# Substitutions in a minibinder against antitermination protein Q

The target is antitermination protein Q from Xenorhabdus. Q proteins help RNA polymerase read through transcription terminators.

Target sequence: MRDIQQVLVRWGGWSSNLTNVGWSPIAAGFSGLLPANGDNRLTCSDEDGLIVDLCVARLQAIGQSEELEYLQQHYIRGRSKREIARDAYVSESLVRHRMQVAESFIAGCLDMLGIQLDMDVSVKKQSIRR

Starting minibinder, 88 residues: MSEEEKREKRRKKLAMLLLTAVRYKSDELPEIVKELLRKYYGEEAEEEIKEIEEEEKNIAPTVNPEKARKILRKLVEEAIEKLKKEEQ

Folding the sequences together gives this model.
């Protein structure tokens, strides 16, 4: 089964490349989105990016547009969950909870599609050899 | 993977391309992908096409639309080439 947070890290890198959104390596490292060794931002293939994005966007269909915004702030813009909570005037615990629920929804959407991703070798516990 | 499972995965990829093409209002791409679905999966694809077009009315783009359209066009072209190879 996929590690959905590792999927969304790569989706975020992919999405930021498409939007030329300001990305701070320092802020991203502070939020835990960069590996401890400070490597460049992880990304994914265009096919994987669009597949994941299709599932992420479906949060809008279930009335979770606020949670979608949290994911975009965190995974695309590199903001910490603490910063997101501060700006939204809610607890960090609420942001974490809502993001976990949204992440589980996205993981379910990906599973139901039944499509193999290029990133699967990096984000699955049991990889299917290609 | 059985031949039926491979066929079903190809259909799911085409359906995903249609979803994306509709969401990003990608010029002629929704029509191209619908034609591919009809060609390779017949009239049974019509119900899925209708569902996709209804669902995407309420979903806004989440990435830059112009850049997404360019990627989508490339992916549709690749799908066409794969389908042609499988026909041989």
């Amino acid at each position: 089964m996929r590690d959905i947070q590792q999927v969304l890290v790569r989706w975020g890198g992919w999405s930021s490349n498409l939007t030329n959104v300001g990305w701070s390596p320092i802020a991203a490292g502070f939020s835990g989105l960069l590996p401890a060794n400070g490597d460049n931002r992880l990304t994914c293939s265009d096919e994987d990016g669009l597949i994941v994005d299709l599932c992420v966007a479906r949060l809008q269909a279930i009335g979770q547009s606020e949670e979608l915004e949290y994911l975009q702030q965190h995974y695309i813009r590199g903001r910490s969950k603490r910063e997101i909570a501060r700006d939204a005037y809610v607890s960090e615990s609420l942001v974490r909870h809502r993001m976990q629920v949204a992440e589980s929804f996205i993981a379910g959407c990906l599973d139901m599609l039944g499509i193999q991703l290029d990133m699967d070798v990096s984000v699955k516990k049991q990889s299917i050899r290609r | 993977m059985s031949e039926e499972e491979k066929r079903e995965k190809r259909r799911k990829k085409l359906a995903m391309l249609l979803l994306t093409a509709v969401r990003y209002k990608s010029d002629e791409l929704p029509e191209i992908v619908k034609e591919l679905l009809r060609k390779y999966y017949g009239e049974e694809a019509e119900e899925e096409i209708k569902e996709i077009e209804e669902e995407e009315k309420n979903i806004a783009p989440t990435v830059n639309p112009e850049k997404a359209r360019k990627i989508l066009r490339k992916l549709v072209e690749e799908a066409i080439e794969k389908l042609k190879k499988e026909e041989q």

The site is mostly helical. One stretch of the target presents acidic D46, E47 and D53 beside hydrophobic L50, L54 and A57, followed by R58 and Q60. The target's W11 and W14 form one neighbouring hydrophobic patch, and its L113 and I115 another. The binder meets this surface with helices 1, 3 and 4 and the loop joining the last two.

Every effect described here rests on how a structure prediction model rates the interface, so structures and outcomes alike are computed, not measured. Each candidate is built from and compared with the running best, initially the starting design.

## K to L at position 12, L to K at position 75

The binder's K12, in helix 1, rests against target L113, and its L75, in helix 4, against target E47. With the two exchanged, the candidate is predicted to bind worse and is set aside.

K75 forms a salt bridge with target E47, but L12 finds no lasting partner, and binder M16 leaves target L54. The new charge pair may not repay these losses along helix 1.

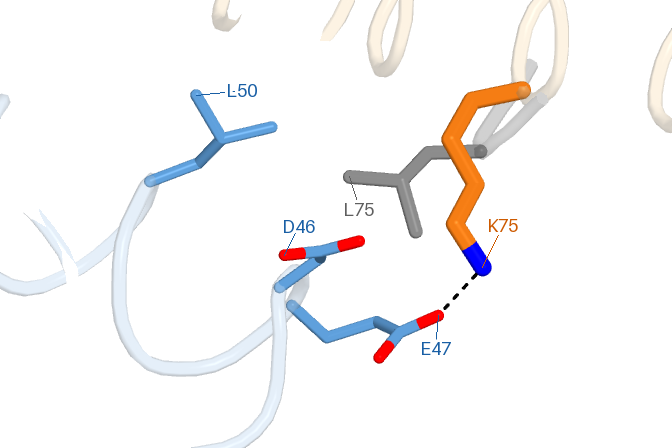
L to K at position 75, with the old side chain gray, the new one orange, and target D46, E47 and L50 blue. Throughout, dashed lines are the polar contacts of just the one model drawn; some don't hold up in repeat predictions, and the text doesn't count them.

## E to Q at position 55, I to Q at position 59

Binder E55, in helix 3, pairs with target R58, while I59, in the binder's loop, lies against target A57, Q60 and A61. Making both glutamine is predicted to be harmful, so the starting design stays.

The model cannot place this candidate on the target with confidence, which leaves no contacts to interpret.

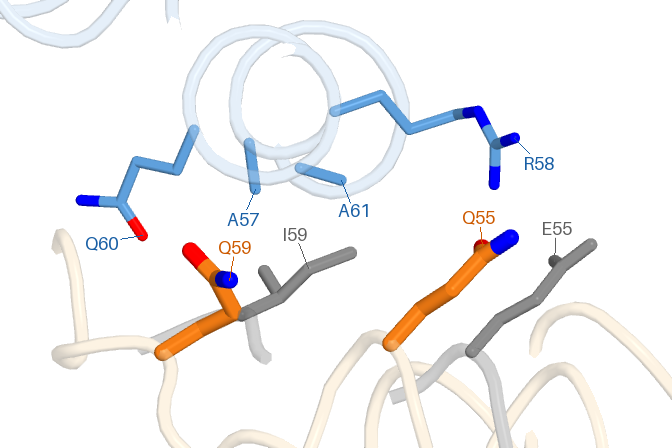
E to Q at position 55 and I to Q at position 59, with target A57, R58, Q60 and A61.

## L to A at position 19

In binder helix 1, L19 presses on target L54. The alanine version is predicted to bind better and becomes the running best.

A19 only grazes target L54, while binder R23 now settles against it. A hydrophobic contact helps only if there is room for it, and the smaller side chain may let helix 1 sit more comfortably.

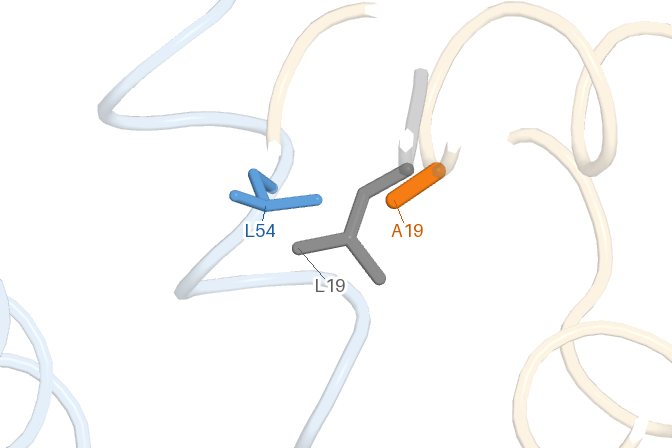
L to A at position 19, beside target L54.

## M to L at position 16, K to I at position 67

The binder's M16, in helix 1, touches target I51 and L54, and its K67, in helix 4, touches target L18. Together the substitutions are predicted to be harmful, and neither is kept.

I67 still meets target L18, and L16 meets target L54 and L113. Binder K13 gains target I115, but binder K12 loses a hydrogen bond to the target's L113 backbone, and binder R23 leaves target L54. Branched leucine may fit less easily than flexible methionine, though its effect is not isolated.

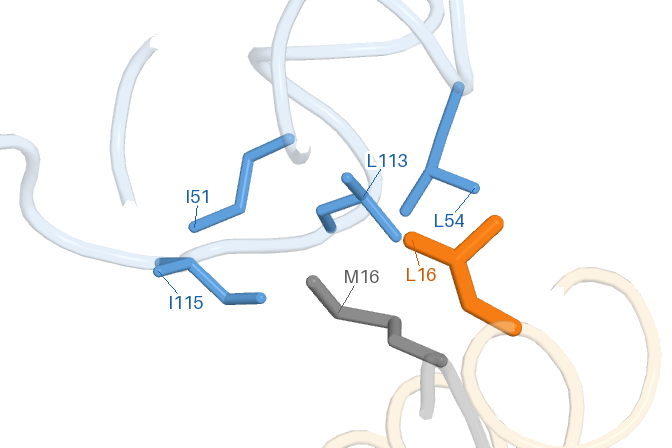
M to L at position 16, with target I51, L54, L113 and I115.

## E to D at position 55, A to R at position 68

Binder E55 holds its salt bridge to target R58, and A68, in binder helix 4, just brushes target L50. This candidate is predicted to bind far worse and is dropped.

The shorter D55 hardly reaches target R58. R68 lies against target W14, L18 and L50, hydrogen-bonds to S15 and pairs with D53, while binder V63 loses target W14 and S15. Arginine may be taking space the loop needs, although either substitution could contribute.

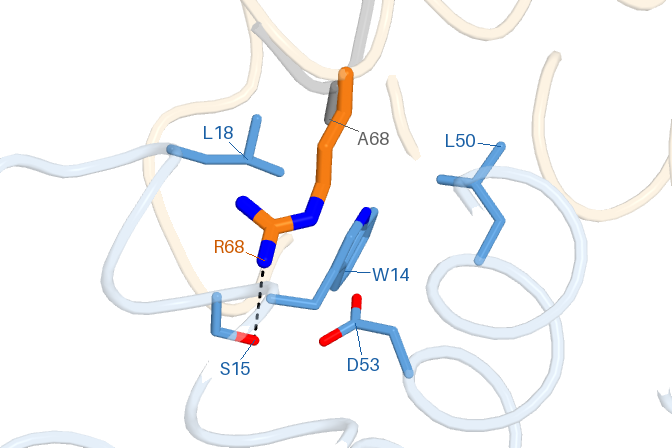
A to R at position 68, among target W14, S15, L18, L50 and D53.

## E to A at position 56, V to F at position 63

E56, in binder helix 3, has only glancing contact with target L54. Loop residue V63 sits against target W14, S15 and L18. The pair of substitutions is predicted to be harmful, leaving the running best unchanged.

A56 makes no consistent contact. F63 spreads across target W14, L18, T19, L50 and D53, but binder R23 loses target L54 and binder N64 loses target L18. The ring may gain its reach by displacing other parts of the binder.

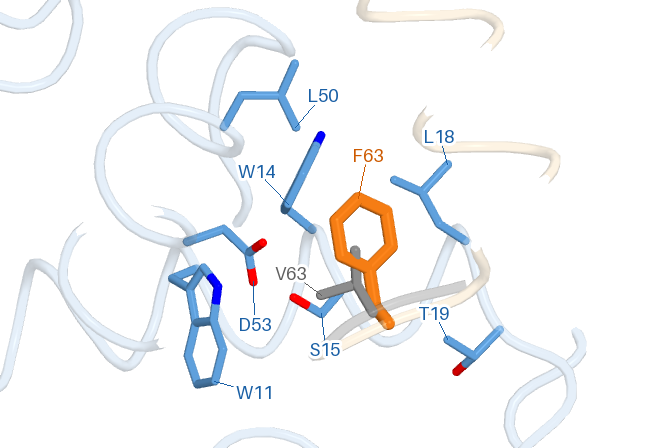
V to F at position 63, with target residues including W14, L18, L50 and D53.

## N to P at position 58, I to V at position 59

N58 ends binder helix 3 and skims target Q60, while its neighbour I59 rests on target A57. With proline and valine there, the design is predicted to bind much worse and is not carried forward.

P58 has no stable partner, V59 shifts to target Q60, and binder K12 loses its bond to the target's L113 backbone. Proline could distort the helix end, and valine could seat the loop differently.

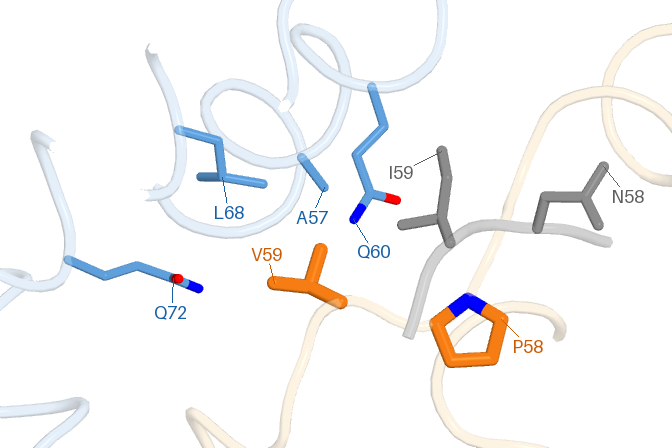
N to P at position 58 and I to V at position 59, with the old binder laid onto the new pose near target A57, Q60, L68 and Q72.

## I to W at position 59, N to S at position 64

In the binder's loop, I59 contacts target A57, and N64 contacts target L18 and T19. These substitutions are predicted to be very harmful, and both are discarded.

W59 lies on target A61 instead, and S64 scarcely reaches the old partners. Despite small gains elsewhere, two hydrogen bonds disappear: binder K12 to target L113, and the binder's A60 backbone to target Q60. Tryptophan may be too bulky for this spot, though serine could share the blame.

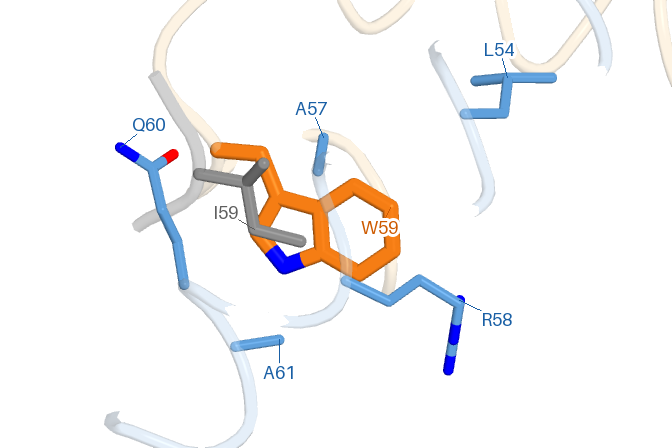
I to W at position 59, with target L54, A57, R58, Q60 and A61.

## T to N at position 62, K to Q at position 67

Binder T62, in the loop, hydrogen-bonds to target D53, touches A57 and L68, and bonds through its backbone to Q72. Binder K67 leans on target L18. The candidate is predicted to bind worse, so the running best stands.

Q67 keeps target L18, although binder N64 loses it. N62 still bonds to target D53 and Q72 and adds W11, but no longer lies against A57 and L68. Threonine's methyl group may supply a nonpolar fit that asparagine cannot.

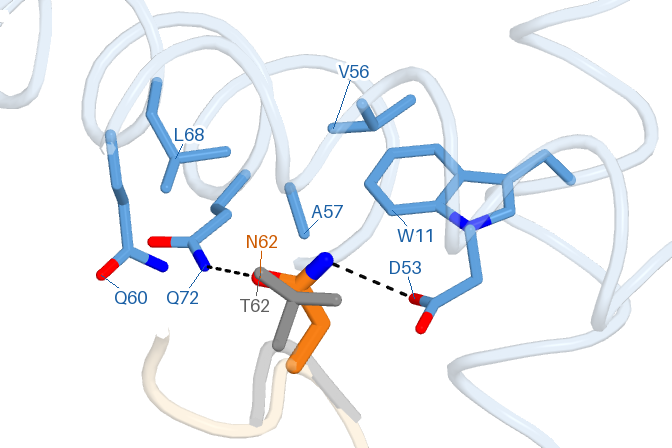
T to N at position 62, with target residues including W11, D53, A57, L68 and Q72.

## M to A at position 16, P to A at position 30

Binder M16 covers target I51 and L54, whereas P30, in binder helix 2, has no regular contact with the target. The double alanine substitution is predicted to be helpful and joins A19 in the running best.

A16 lightly touches target L54 and I115, A30 stays off the interface, and binder K13 gains target I115. The loop gives up contacts with target L18 and L68. Less bulk may again suit helix 1, or removing proline may steady helix 2; this candidate cannot separate the two.

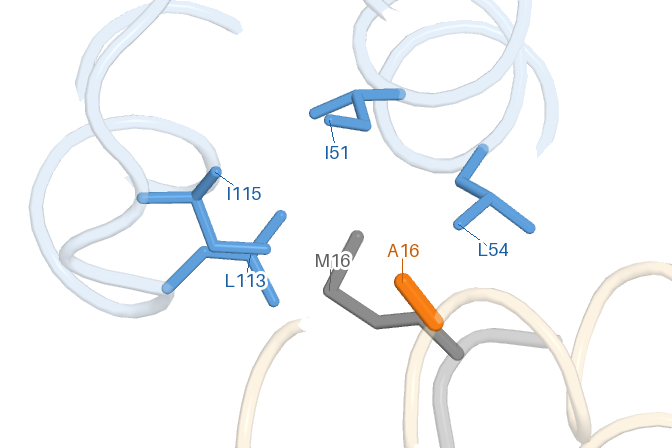
M to A at position 16, with target I51, L54, L113 and I115.

## P to I at position 61

P61 sits in the binder's loop without a lasting target contact. Isoleucine here is predicted to be strongly harmful, and proline is retained.

I61 has no lasting contact either. Binder A19 gains target L54 and binder R23 bonds to the target's D53 backbone, so the contacts do not explain the result. Proline restricts backbone rotation and may hold the loop in a useful shape.

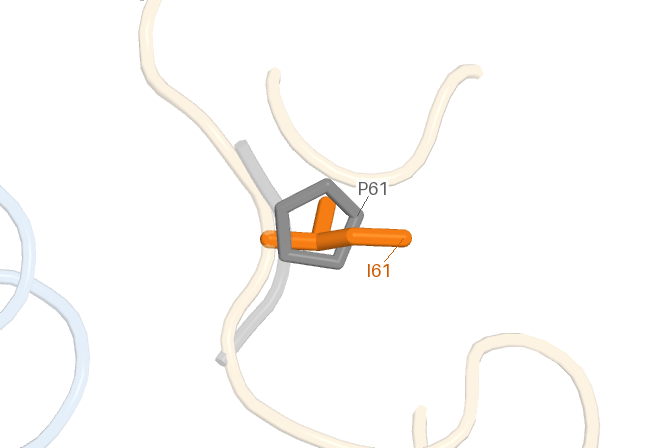
P to I at position 61, with no target residue near enough to draw.

## K to R at position 74, L to V at position 75

On binder helix 4, K74 forms a salt bridge with target D46, and L75 touches target E47. Predicted to bind better, this candidate becomes the running best.

R74 keeps the bridge and also lies against target D46, while V75 moves to target D46 and L50. Binder R23 gains a salt bridge to target D53 and contact with A57, and binder I59 trades target R58 and A61 for Q60. Arginine's broad charged group and valine's hydrophobic partner could both contribute.

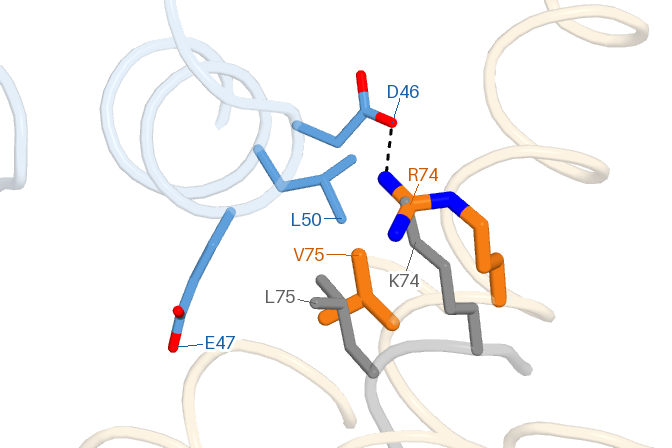
K to R at position 74 and L to V at position 75, with target D46, E47 and L50.

## A to G at position 16, V to T at position 63

Binder A16 grazes target L54, and binder V63 now nestles among target W11, W14, S15 and D53. The resulting design is predicted to bind far worse and is set aside.

G16 makes only faint contacts, and T63 leaves the tryptophans for target L18. Helix 1 gains some contacts but loses others, including its hydrogen bond to target L113 and salt bridge to target D53. A hydroxyl probably suits the aromatic patch less than a methyl does, and glycine may loosen the helix.

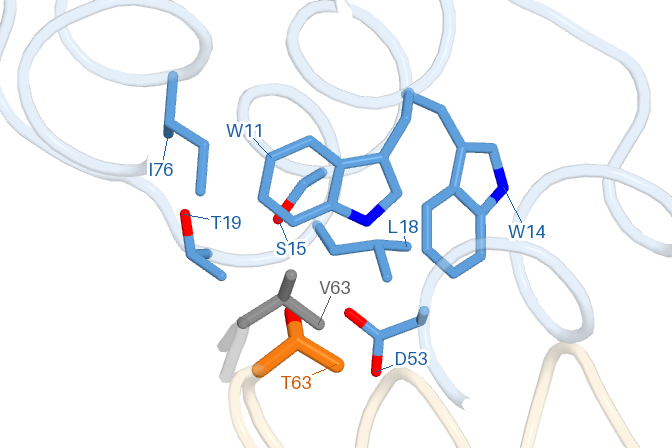
V to T at position 63, with target residues including W11, W14, S15, L18 and D53.

## E to K at position 55, A to S at position 60

Binder E55 pairs with target R58, and loop residue A60 uses its backbone to hydrogen-bond to target Q60. The substitutions are predicted to be harmless, with binding about the same, and the running best is unchanged.

S60 keeps the bond, which needs no particular side chain. K55 puts a positive charge near target R58. The salt bridge therefore seems dispensable, unless serine offsets its loss.

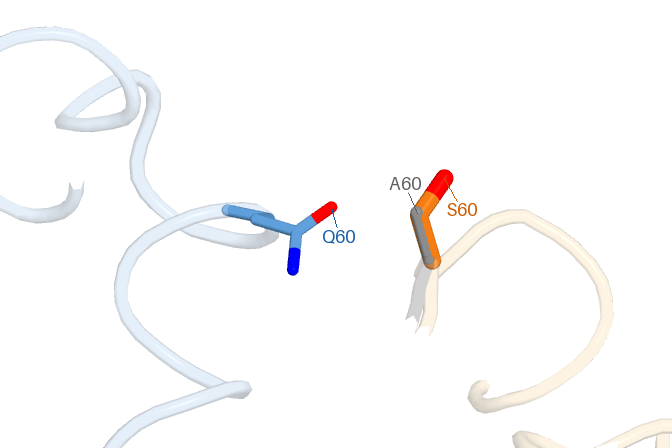
A to S at position 60, beside target Q60.

## I to V at position 59

Binder I59 now rests on target A57 and Q60. Valine, this time alone, is predicted to be very harmful and is not kept.

V59 touches the same residues, so the contacts offer no explanation. Isoleucine's extra carbon may fill the space more snugly.

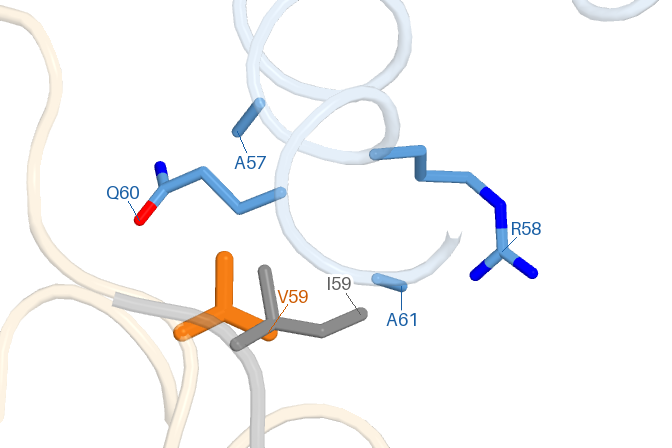
I to V at position 59, with target A57, R58, Q60 and A61.

## E to M at position 55

Here binder E55, the salt-bridge partner of target R58, becomes methionine. The candidate is predicted to bind much worse, so glutamate stays.

M55 lies against target R58 without pairing charges. Since lysine is tolerated alongside S60, the missing bridge is an incomplete explanation. This position may favor a long, charged side chain over a hydrophobic one.

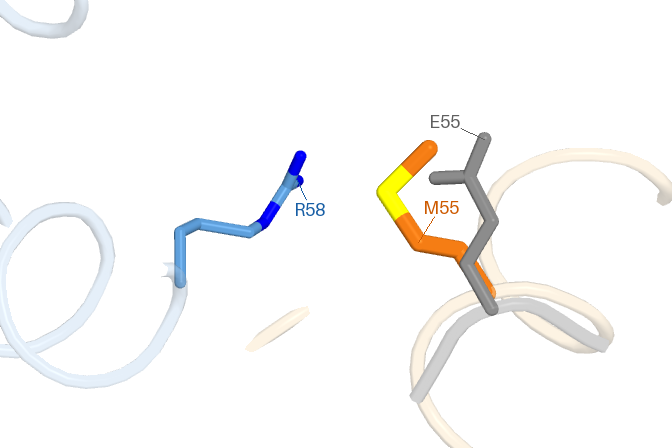
E to M at position 55, beside target R58.

## The overall best design

The best design carries M to A at position 16, L to A at position 19, P to A at position 30, K to R at position 74 and L to V at position 75. It is predicted to bind far better than the start, with a confidently modelled interface.

Final sequence: MSEEEKREKRRKKLAALLATAVRYKSDELAEIVKELLRKYYGEEAEEEIKEIEEEEKNIAPTVNPEKARKILRRVVEEAIEKLKKEEQ

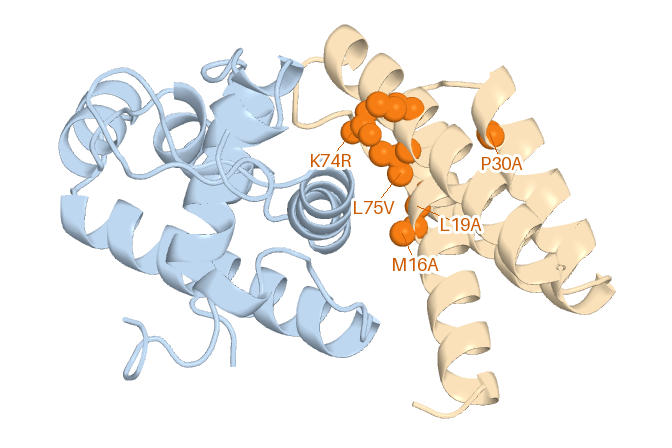
The final complex, with the target pale blue, the binder pale orange, and side chains that differ from the start as orange spheres.

## What this target wants from a binder

The predictions favor basic and hydrogen-bonding partners for the target's acidic residues: binder R74 for D46, binder K13 for E47, and binder R23, Y24 and T62 for D53. Binder K12 adds a hydrogen bond to the target's L113 backbone.

Against the hydrophobic surface, they favor modest side chains: alanine at binder positions 16 and 19 near target L54, binder I71 and V75 on target L50, and binder V63 against target W11 and W14. The binder's loop is especially sensitive, and fares best with isoleucine at 59, proline at 61, threonine at 62 and a backbone bond from position 60 to target Q60.

The clearest things to avoid in the binder are methionine at 55, valine at 59 and isoleucine at 61, each predicted to be very harmful alone. Paired substitutions also caution against glycine or leucine at 16, threonine at 63, and large side chains at 59, 63 or 68, even when they add contacts.